Researcher: An arginine stands beside a patch of hydrophobic helical residues on our target, a ribbon-helix-helix domain-containing protein from Arenibaculum sp.

The target sequence is: MTDPAREDGVRMPRSANPQSQVTRTVVVRGHRTSIRMESVFWHLIESISTTEGLGVDDLLSEIDARRGQLTLTAAVRVFAVTYFKDAPPPR

The starting minibinder, 78 residues long, is: SKFYKDDLEELKEVFEDLMKNYPDIPEEYKDQFEKFFKKMLEAAEEEDGDEELEEELFDKLLRILALIIDAIIEAREN

Modelled complex:
């Protein structure tokens, strides 16, 4: 039985607000760049990364390669919400 | 612009699939999506539409969908 008692204190620092803006420096197709978006989108990206078995940088690289005319950040946000349209429920 | 029309239809489909498959989604998220979707449709019908307003409304729709999906994921993991 792992540590079940502390659910709120460790997991709920200042960054628990799903609408707080979070900037992460990532490596996308070999280039360092920064993406700033609400933390809820990062949560979705992490969930998709886990489901697909891809690291976040690799997932973002695939999104970037398919983004067309959108900015990278816009493409990531659209991808994050549309991924679940026809996808099976998360495990 | 026509860019937003195609994307709006896709976001509406995502929303409808979520409502169909997850009936326990809080009513306030449904109300917010429908409110901003209606506003976005009205804004997109203006030929001299405010592109900044359309972008803002589109961003709000994306945010609402992300919050709905995140809530579903949290419920399934707990």
């Amino acid at each position: 039985m792992t540590d079940p008692a502390r659910e709120d204190g460790v997991r709920m620092p200042r960054s628990a607000n799903p609408q707080s803006q979070v900037t992460r420096t990532v490596v996308v197709r070999g280039h360092r760049t920064s993406i700033r978006m609400e933390s809820v989108f990062w949560h979705l990206i992490e969930s998709i990364s886990t489901t697909e078995g891809l690291g976040v940088d690799d997932l973002l690289s695939e999104i970037d390669a398919r983004r067309g005319q959108l900015t990278l950040t816009a493409a990531v946000r659209v991808f994050a919400v549309t991924y679940f349209k026809d996808a099976p429920p998360p495990r | 612009s026509k860019f937003y029309k195609d994307d709006l239809e896709e976001l509406k489909e995502v929303f409808e699939d979520l409502m169909k498959n997850y009936p326990d989604i809080p009513e306030e998220y449904k109300d917010q999506f429908e409110k901003f979707f209606k506003k976005m449709l009205e804004a997109a019908e203006e030929e001299d539409g405010d592109e900044e307003l359309e972008e803002e409304l589109f961003d709000k729709l994306l945010r609402i969908l992300a919050l709905i999906i995140d809530a579903i994921i949290e419920a399934r993991e707990n």

Modeller: That arginine is target R77. Binder helix 3 meets it and covers target V40, F41, L44, V78, V81 and F84, while helix 1 reaches target T82 and K85. Every structure here, like every gain, loss or tie, is computed rather than measured. Each round is built on and compared with the best design so far, the reference.

Researcher: What does D17S+I73L do, in helices 1 and 3?

Modeller: It ranks higher and becomes the reference. Binder D17 sits near the similarly charged target D86, whereas serine hydrogen-bonds to the backbone of target K85, plausibly relieving repulsion. L73 keeps target F84 and adds P90, and binder R76 reaches target P89. Either replacement could be responsible.

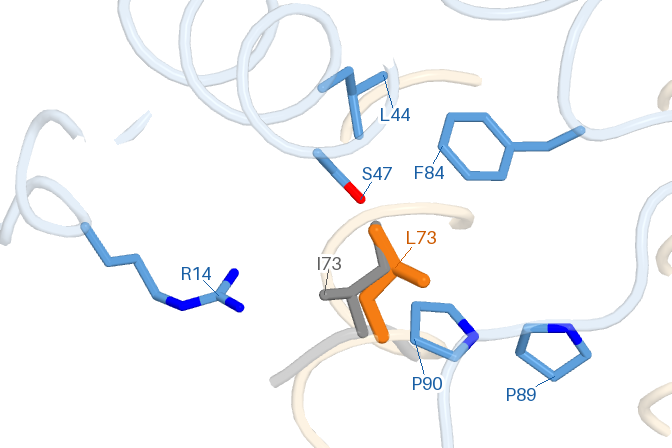
I73L near target F84, P89 and P90, with the old side chain gray, the new one orange and target residues blue. In every panel, a dashed line is a polar contact in that particular model; the text follows the consensus of the predictions, so the two can differ.

Researcher: How about V14T+D59N+L73R?

Modeller: The ranking is about level, so the reference stays. In helix 1, T14 keeps target K85 but loses T82. In helix 3, N59 gives up the salt bridge to target R77, and R73 keeps target P90 without F84. The contacts don't explain why these losses are tolerated.

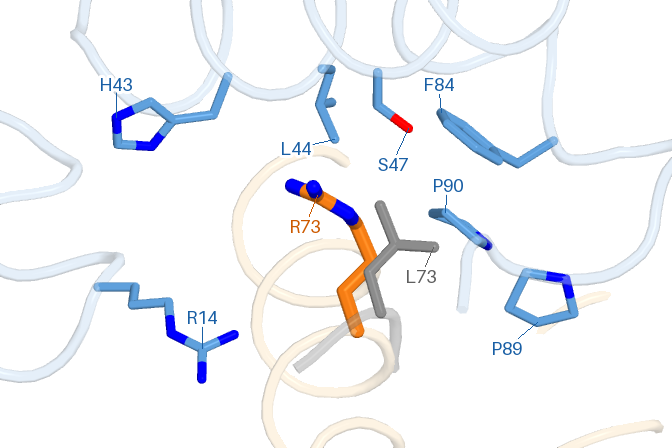
L73R with target F84, P89 and P90.

Researcher: And E13W+V14T, both in helix 1?

Modeller: Predicted binding is essentially unchanged, and neither is kept. Tryptophan trades the salt bridge with target K85 for packing against it, while T14 again loses target T82. Lysine's long hydrocarbon stem may offer the ring some compensation.

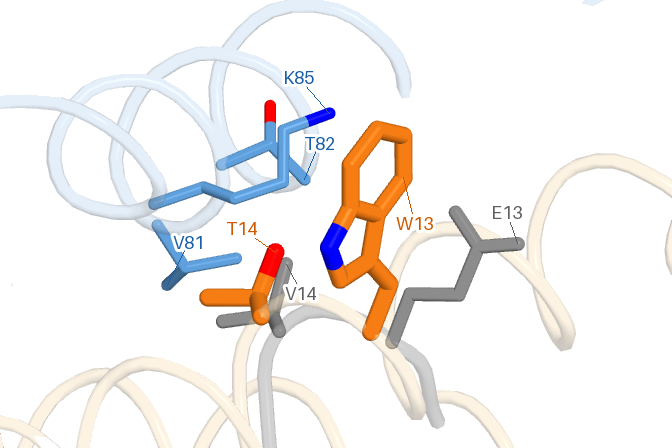
V14T and E13W beside target V81, T82 and K85.

Researcher: What comes of D70L+E77A in helix 3?

Modeller: It ties with the reference, which stays. Both acids lose salt bridges to target R14. However, L70 touches target P13 and H43 as well as V40, and binder Y29 and A71 reach target M12 and P13, respectively. New packing may offset the lost charge pairs.

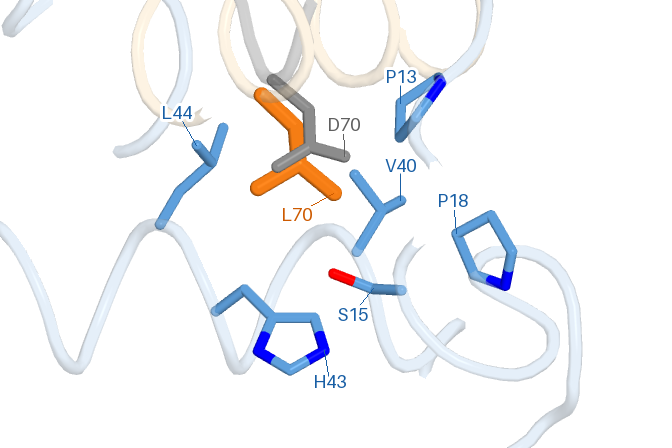
D70L near target P13, V40 and H43, with the old binder laid onto the new pose.

Researcher: Where does E10N+L62V+A66G land?

Modeller: It ranks lower. N10 hydrogen-bonds to target T82, and V62 exchanges target V78 for V81. In the middle of helix 3, A66 rests against target V40 and F41, which glycine only grazes. Losing that methyl may weaken both packing and the helix, though this round doesn't isolate it.

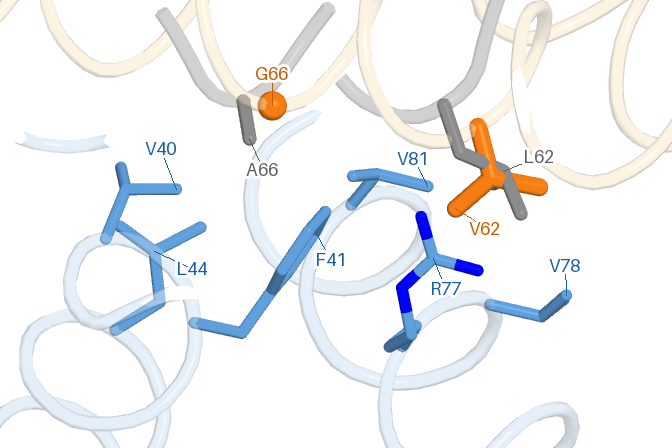
L62V and A66G facing target V40, F41, R77 and V81.

Researcher: What about E74K+E77Q, near the end of helix 3?

Modeller: Expected affinity holds steady, as does the reference. Both glutamates contact target R14, E77 through a salt bridge. After replacement the pose shifts: K74 meets target H43, Q77 brushes it, and binder Y22 reaches target P88. These two acids appear dispensable.

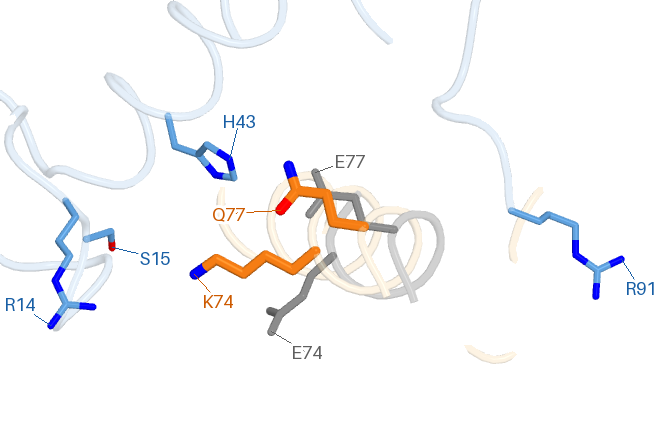
E74K and E77Q with target R14 and H43.

Researcher: And D59S+R63D, earlier in that helix?

Modeller: It ranks about the same and isn't adopted. S59 hydrogen-bonds to target R77, while D63 takes over the salt bridge. Position 63 also goes from attracting target E38 to facing it with a like charge, and some packing elsewhere disappears. The gains and losses may cancel.

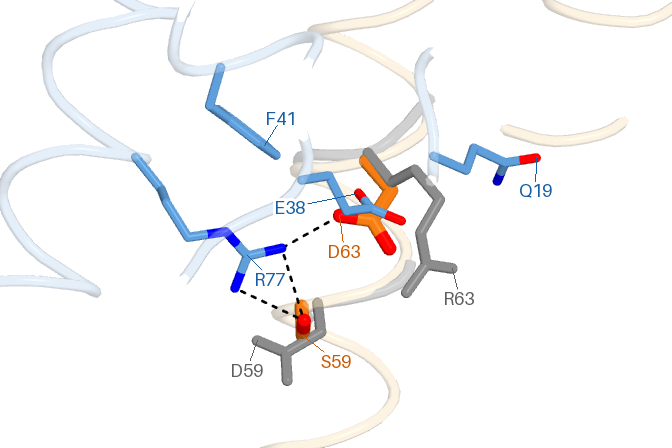
R63D and D59S beside target E38 and R77.

Researcher: How does L11Y+D59W+L65V fare?

Modeller: It is predicted to diminish binding. Y11 gains a hydrogen bond to target T82, W59 swaps its salt bridge for packing along target A74, R77 and V78, and V65 still meets target V81. But binder E10 and V14 lose target T82, and S17 loses its hydrogen bond. The added bulk may unsettle helix 1.

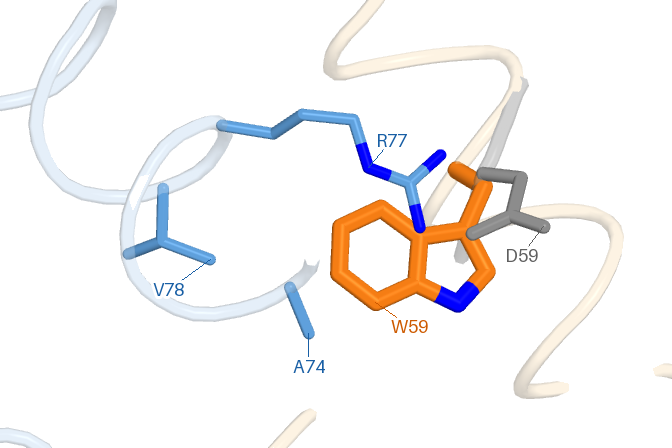
D59W with target A74, R77 and V78.

Researcher: What happens with L11I+V14I+L67V?

Modeller: This set is expected to reduce affinity. I11 has no lasting target contact, I14 adds target V81, and V67 in helix 3 keeps target P18 and V40 but loses Q19. Two leucines become beta-branched residues, which generally suit helices less well, so both reach and helix stability may suffer.

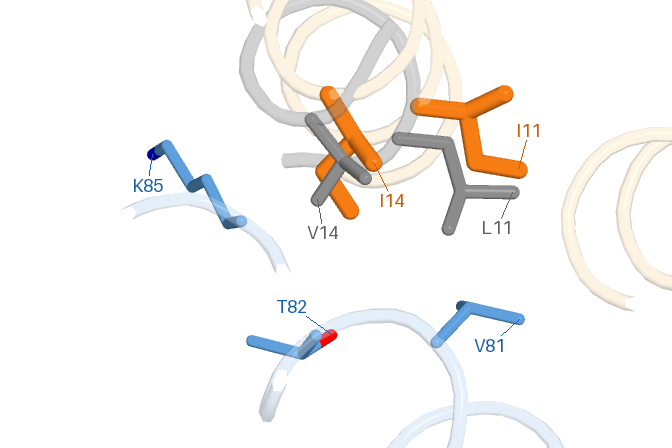
V14I and L11I near target V81, T82 and K85.

Researcher: And E10M+I69M+L73Q?

Modeller: It ranks far lower, with no reliable placement on the target. In the reference, E10 touches target T82, I69 nestles among target L44, V81 and F84, and L73 covers target F84 and P90. Flexible methionine and polar glutamine may suit that hydrophobic surface poorly, but the blame can't be divided.

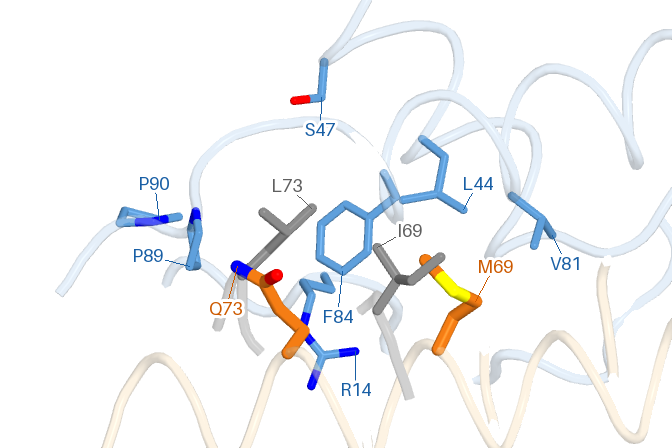
I69M and L73Q with target L44, V81, F84 and P90.

Researcher: What does V14T+L62A+R63L give?

Modeller: It is predicted to boost binding, and all three enter the reference. L63 loses arginine's salt bridge to target E38 but lies against target Q19, E38 and F41. The smaller A62 retains target F41 and R77, and T14 retains target K85. Binder D7 gains target L70, while Y22 hydrogen-bonds to the backbone of target P88. Leucine beside alanine may fit the target's F41 ring better, although no replacement is tested alone.

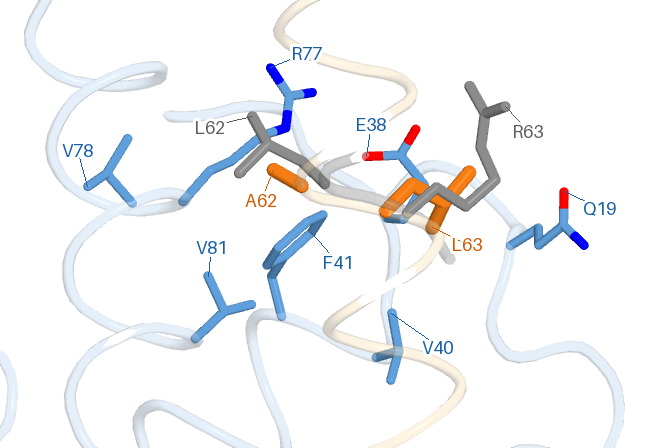
R63L and L62A around target Q19, E38, F41 and R77.

Researcher: How about L18M+E77A?

Modeller: The ranking hardly moves, so the reference stands. M18 reaches from helix 1 to target F84, which leucine only skims, and A77 loses a marginal contact with target R14. Binder Y22 moves its hydrogen bond from target P88 to P89, suggesting that this loop can be held in several ways.

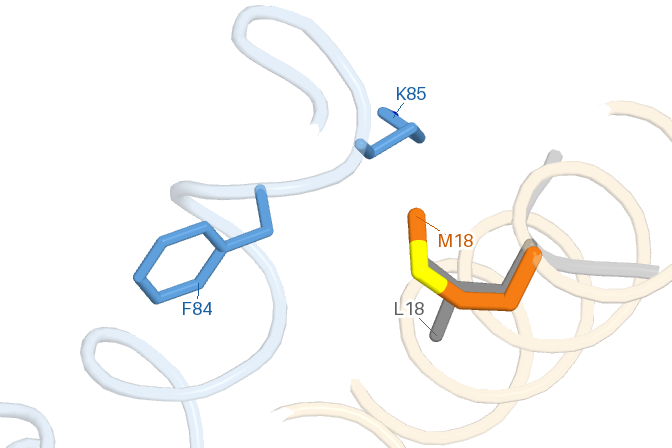
L18M beside target F84 and K85.

Researcher: And E13A+L65Y?

Modeller: Expected affinity drops sharply. A13 loses the salt bridge to target K85. Y65 in helix 3 still touches target V81, but binder F3 and D7 lose target Q69 and L70, and S17's hydrogen bond goes. Since the E13W round tolerates losing that bridge, crowding by tyrosine is the likelier cause.

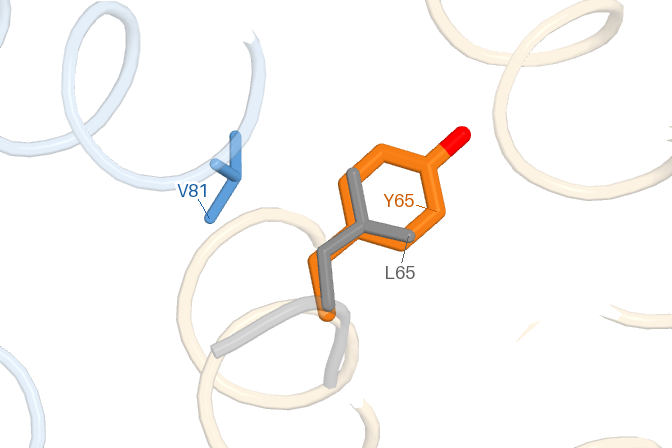
L65Y facing target V81.

Researcher: What follows from E10I+S17D+F58L?

Modeller: It ranks alongside the reference and isn't kept. I10 trades a salt bridge with target K85 for contact with T82, and L58 still meets target V78. D17 loses serine's hydrogen bond and again sits near target D86. New contacts from binder E55 to target T71 and A74 may compensate.

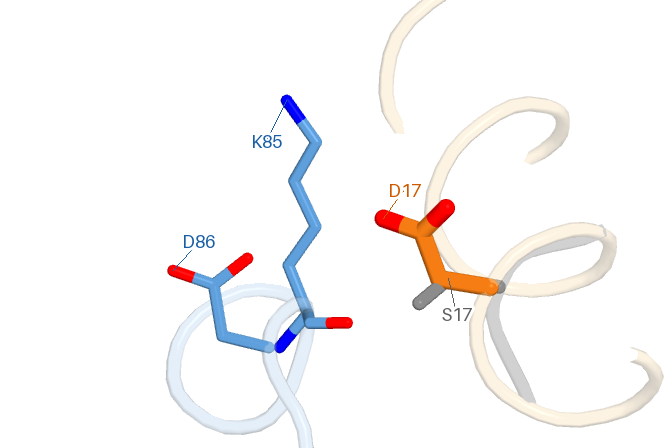
S17D with target K85 and D86.

Researcher: Where does T14L+A66E+R76Q come out?

Modeller: Far lower, without a dependable pose. In the reference, T14 touches target K85, R76 lies near target R91, and A66 faces target V40 and F41. Glutamate there would push a charge into a hydrophobic contact, a plausible but unisolated cause.

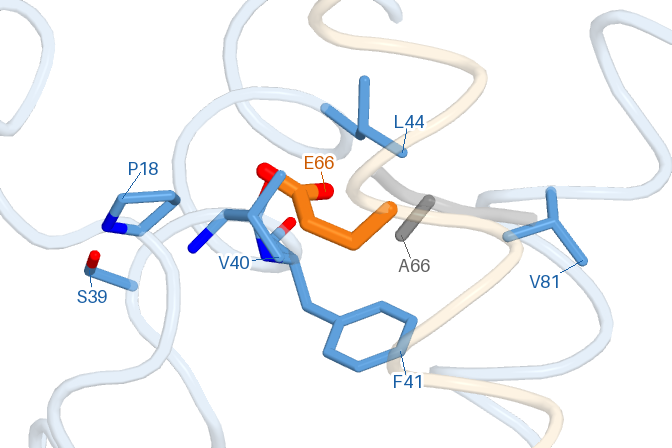
A66E near target V40 and F41, with the variant laid onto the earlier design's pose.

Researcher: What about E13K+L63R+A66L?

Modeller: It is predicted to diminish binding greatly, and its placement is uncertain. K13 puts a positive charge where glutamate pairs with target K85, and R63 removes leucine's contact with target F41, though earlier references carry that arginine. Leucine at 66 is hydrophobic, so any harm it does probably comes from size.

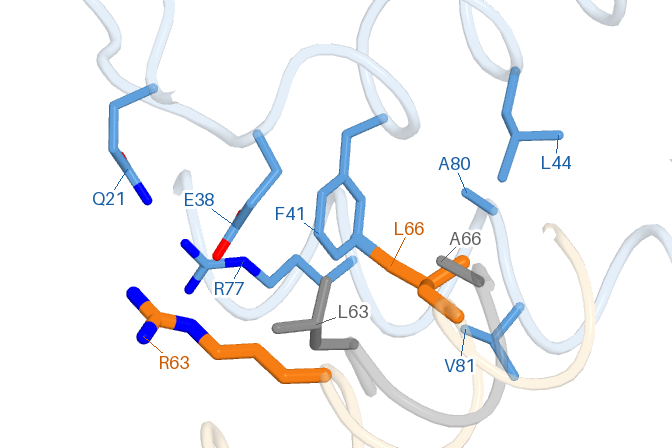
A66L and L63R with target E38, F41, L44 and V81.

Researcher: And E13M+A66R+L73F?

Modeller: This too ranks far lower, leaving no trustworthy complex. M13 cannot form the salt bridge to target K85, and F73 enlarges the side chain facing target F84. Still, the feature shared with the previous two rounds is a larger residue at binder position 66, which suggests little room there.

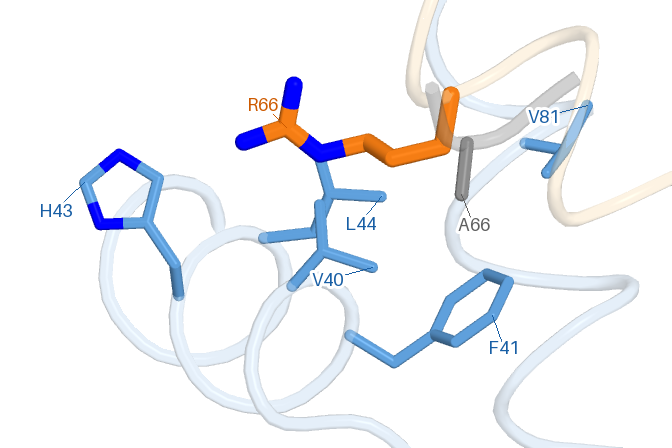
A66R among target V40, F41, L44 and V81.

Researcher: How does Y22H+L73I do?

Modeller: Predicted affinity is much the same, and the reference remains. In the binder's loop, H22 loses tyrosine's hydrogen bond and scarcely reaches target P88, while I73 maintains contact with target F84. Binder E10 also loses its salt bridge. Neither polar contact seems essential.

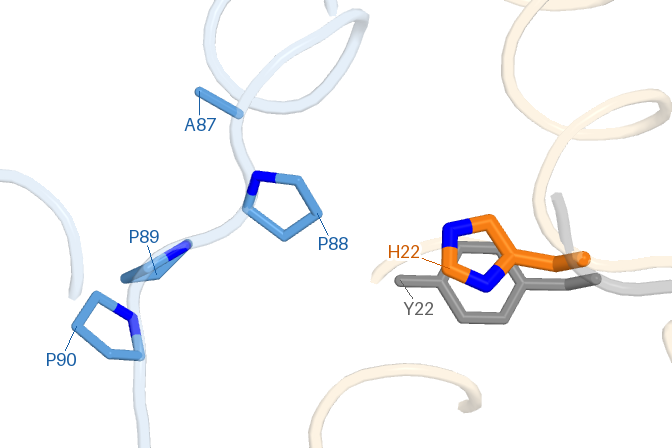
Y22H beside target P88, P89 and P90.

Researcher: What is the effect of L65R+D70T?

Modeller: It is expected to reduce affinity substantially. R65 still touches target V81 and hydrogen-bonds to its backbone, while T70 keeps target V40 but loses the R14 salt bridge. The pose shifts, detaching binder F3, Y4 and D7 from target Q69 and L70. The D70L round tolerates losing that bridge, so suspicion falls on the long, charged arginine.

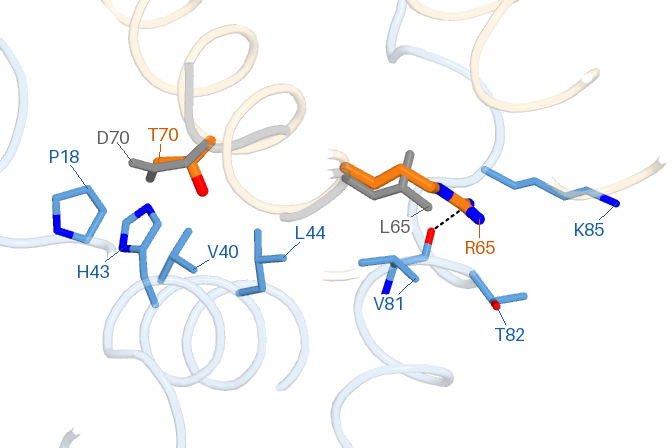
D70T and L65R with target V40, V81 and T82.

Researcher: Which design is best overall?

Modeller: The one carrying V14T+S17D's counterpart at 17, serine, with the other retained replacements: V14T+D17S+L62A+R63L+I73L. It ranks higher than the start and has a confidently predicted interface.

Its sequence is: SKFYKDDLEELKETFESLMKNYPDIPEEYKDQFEKFFKKMLEAAEEEDGDEELEEELFDKLALILALIIDAILEAREN

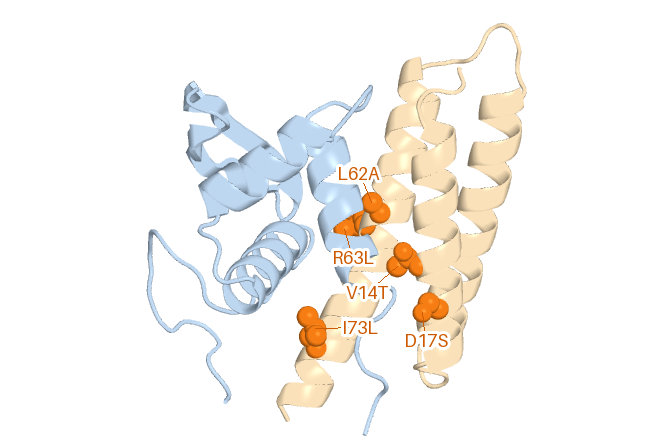
The final complex, with the target pale blue, the binder pale orange and side chains that differ from the start as orange spheres.

Researcher: So what does this target want from a binder?

Modeller: The predictions favor a hydrophobic face on helix 3 with carefully matched side-chain sizes. That means alanine at 66 against target V40 and F41, A62 and L63 around target F41, leucine at 65 against target V81, and leucine at 67 reaching target P18, Q19 and V40. Binder I69 covers target L44, V81 and F84, supported by leucine or isoleucine at 73.

The rim is more forgiving. Binder E10, E13, T14 and S17 surround target K85, D59 pairs with target R77, and D70 pairs with target R14, yet each is replaced in some round without a net cost.

Because replacements come in groups, individual effects remain inferences. The predictions argue most strongly against larger residues at 66, whether charged or hydrophobic, and against tyrosine or arginine at 65. Glycine at 66 and the combination of methionine at 69 with glutamine at 73 also appear only in designs that rank lower.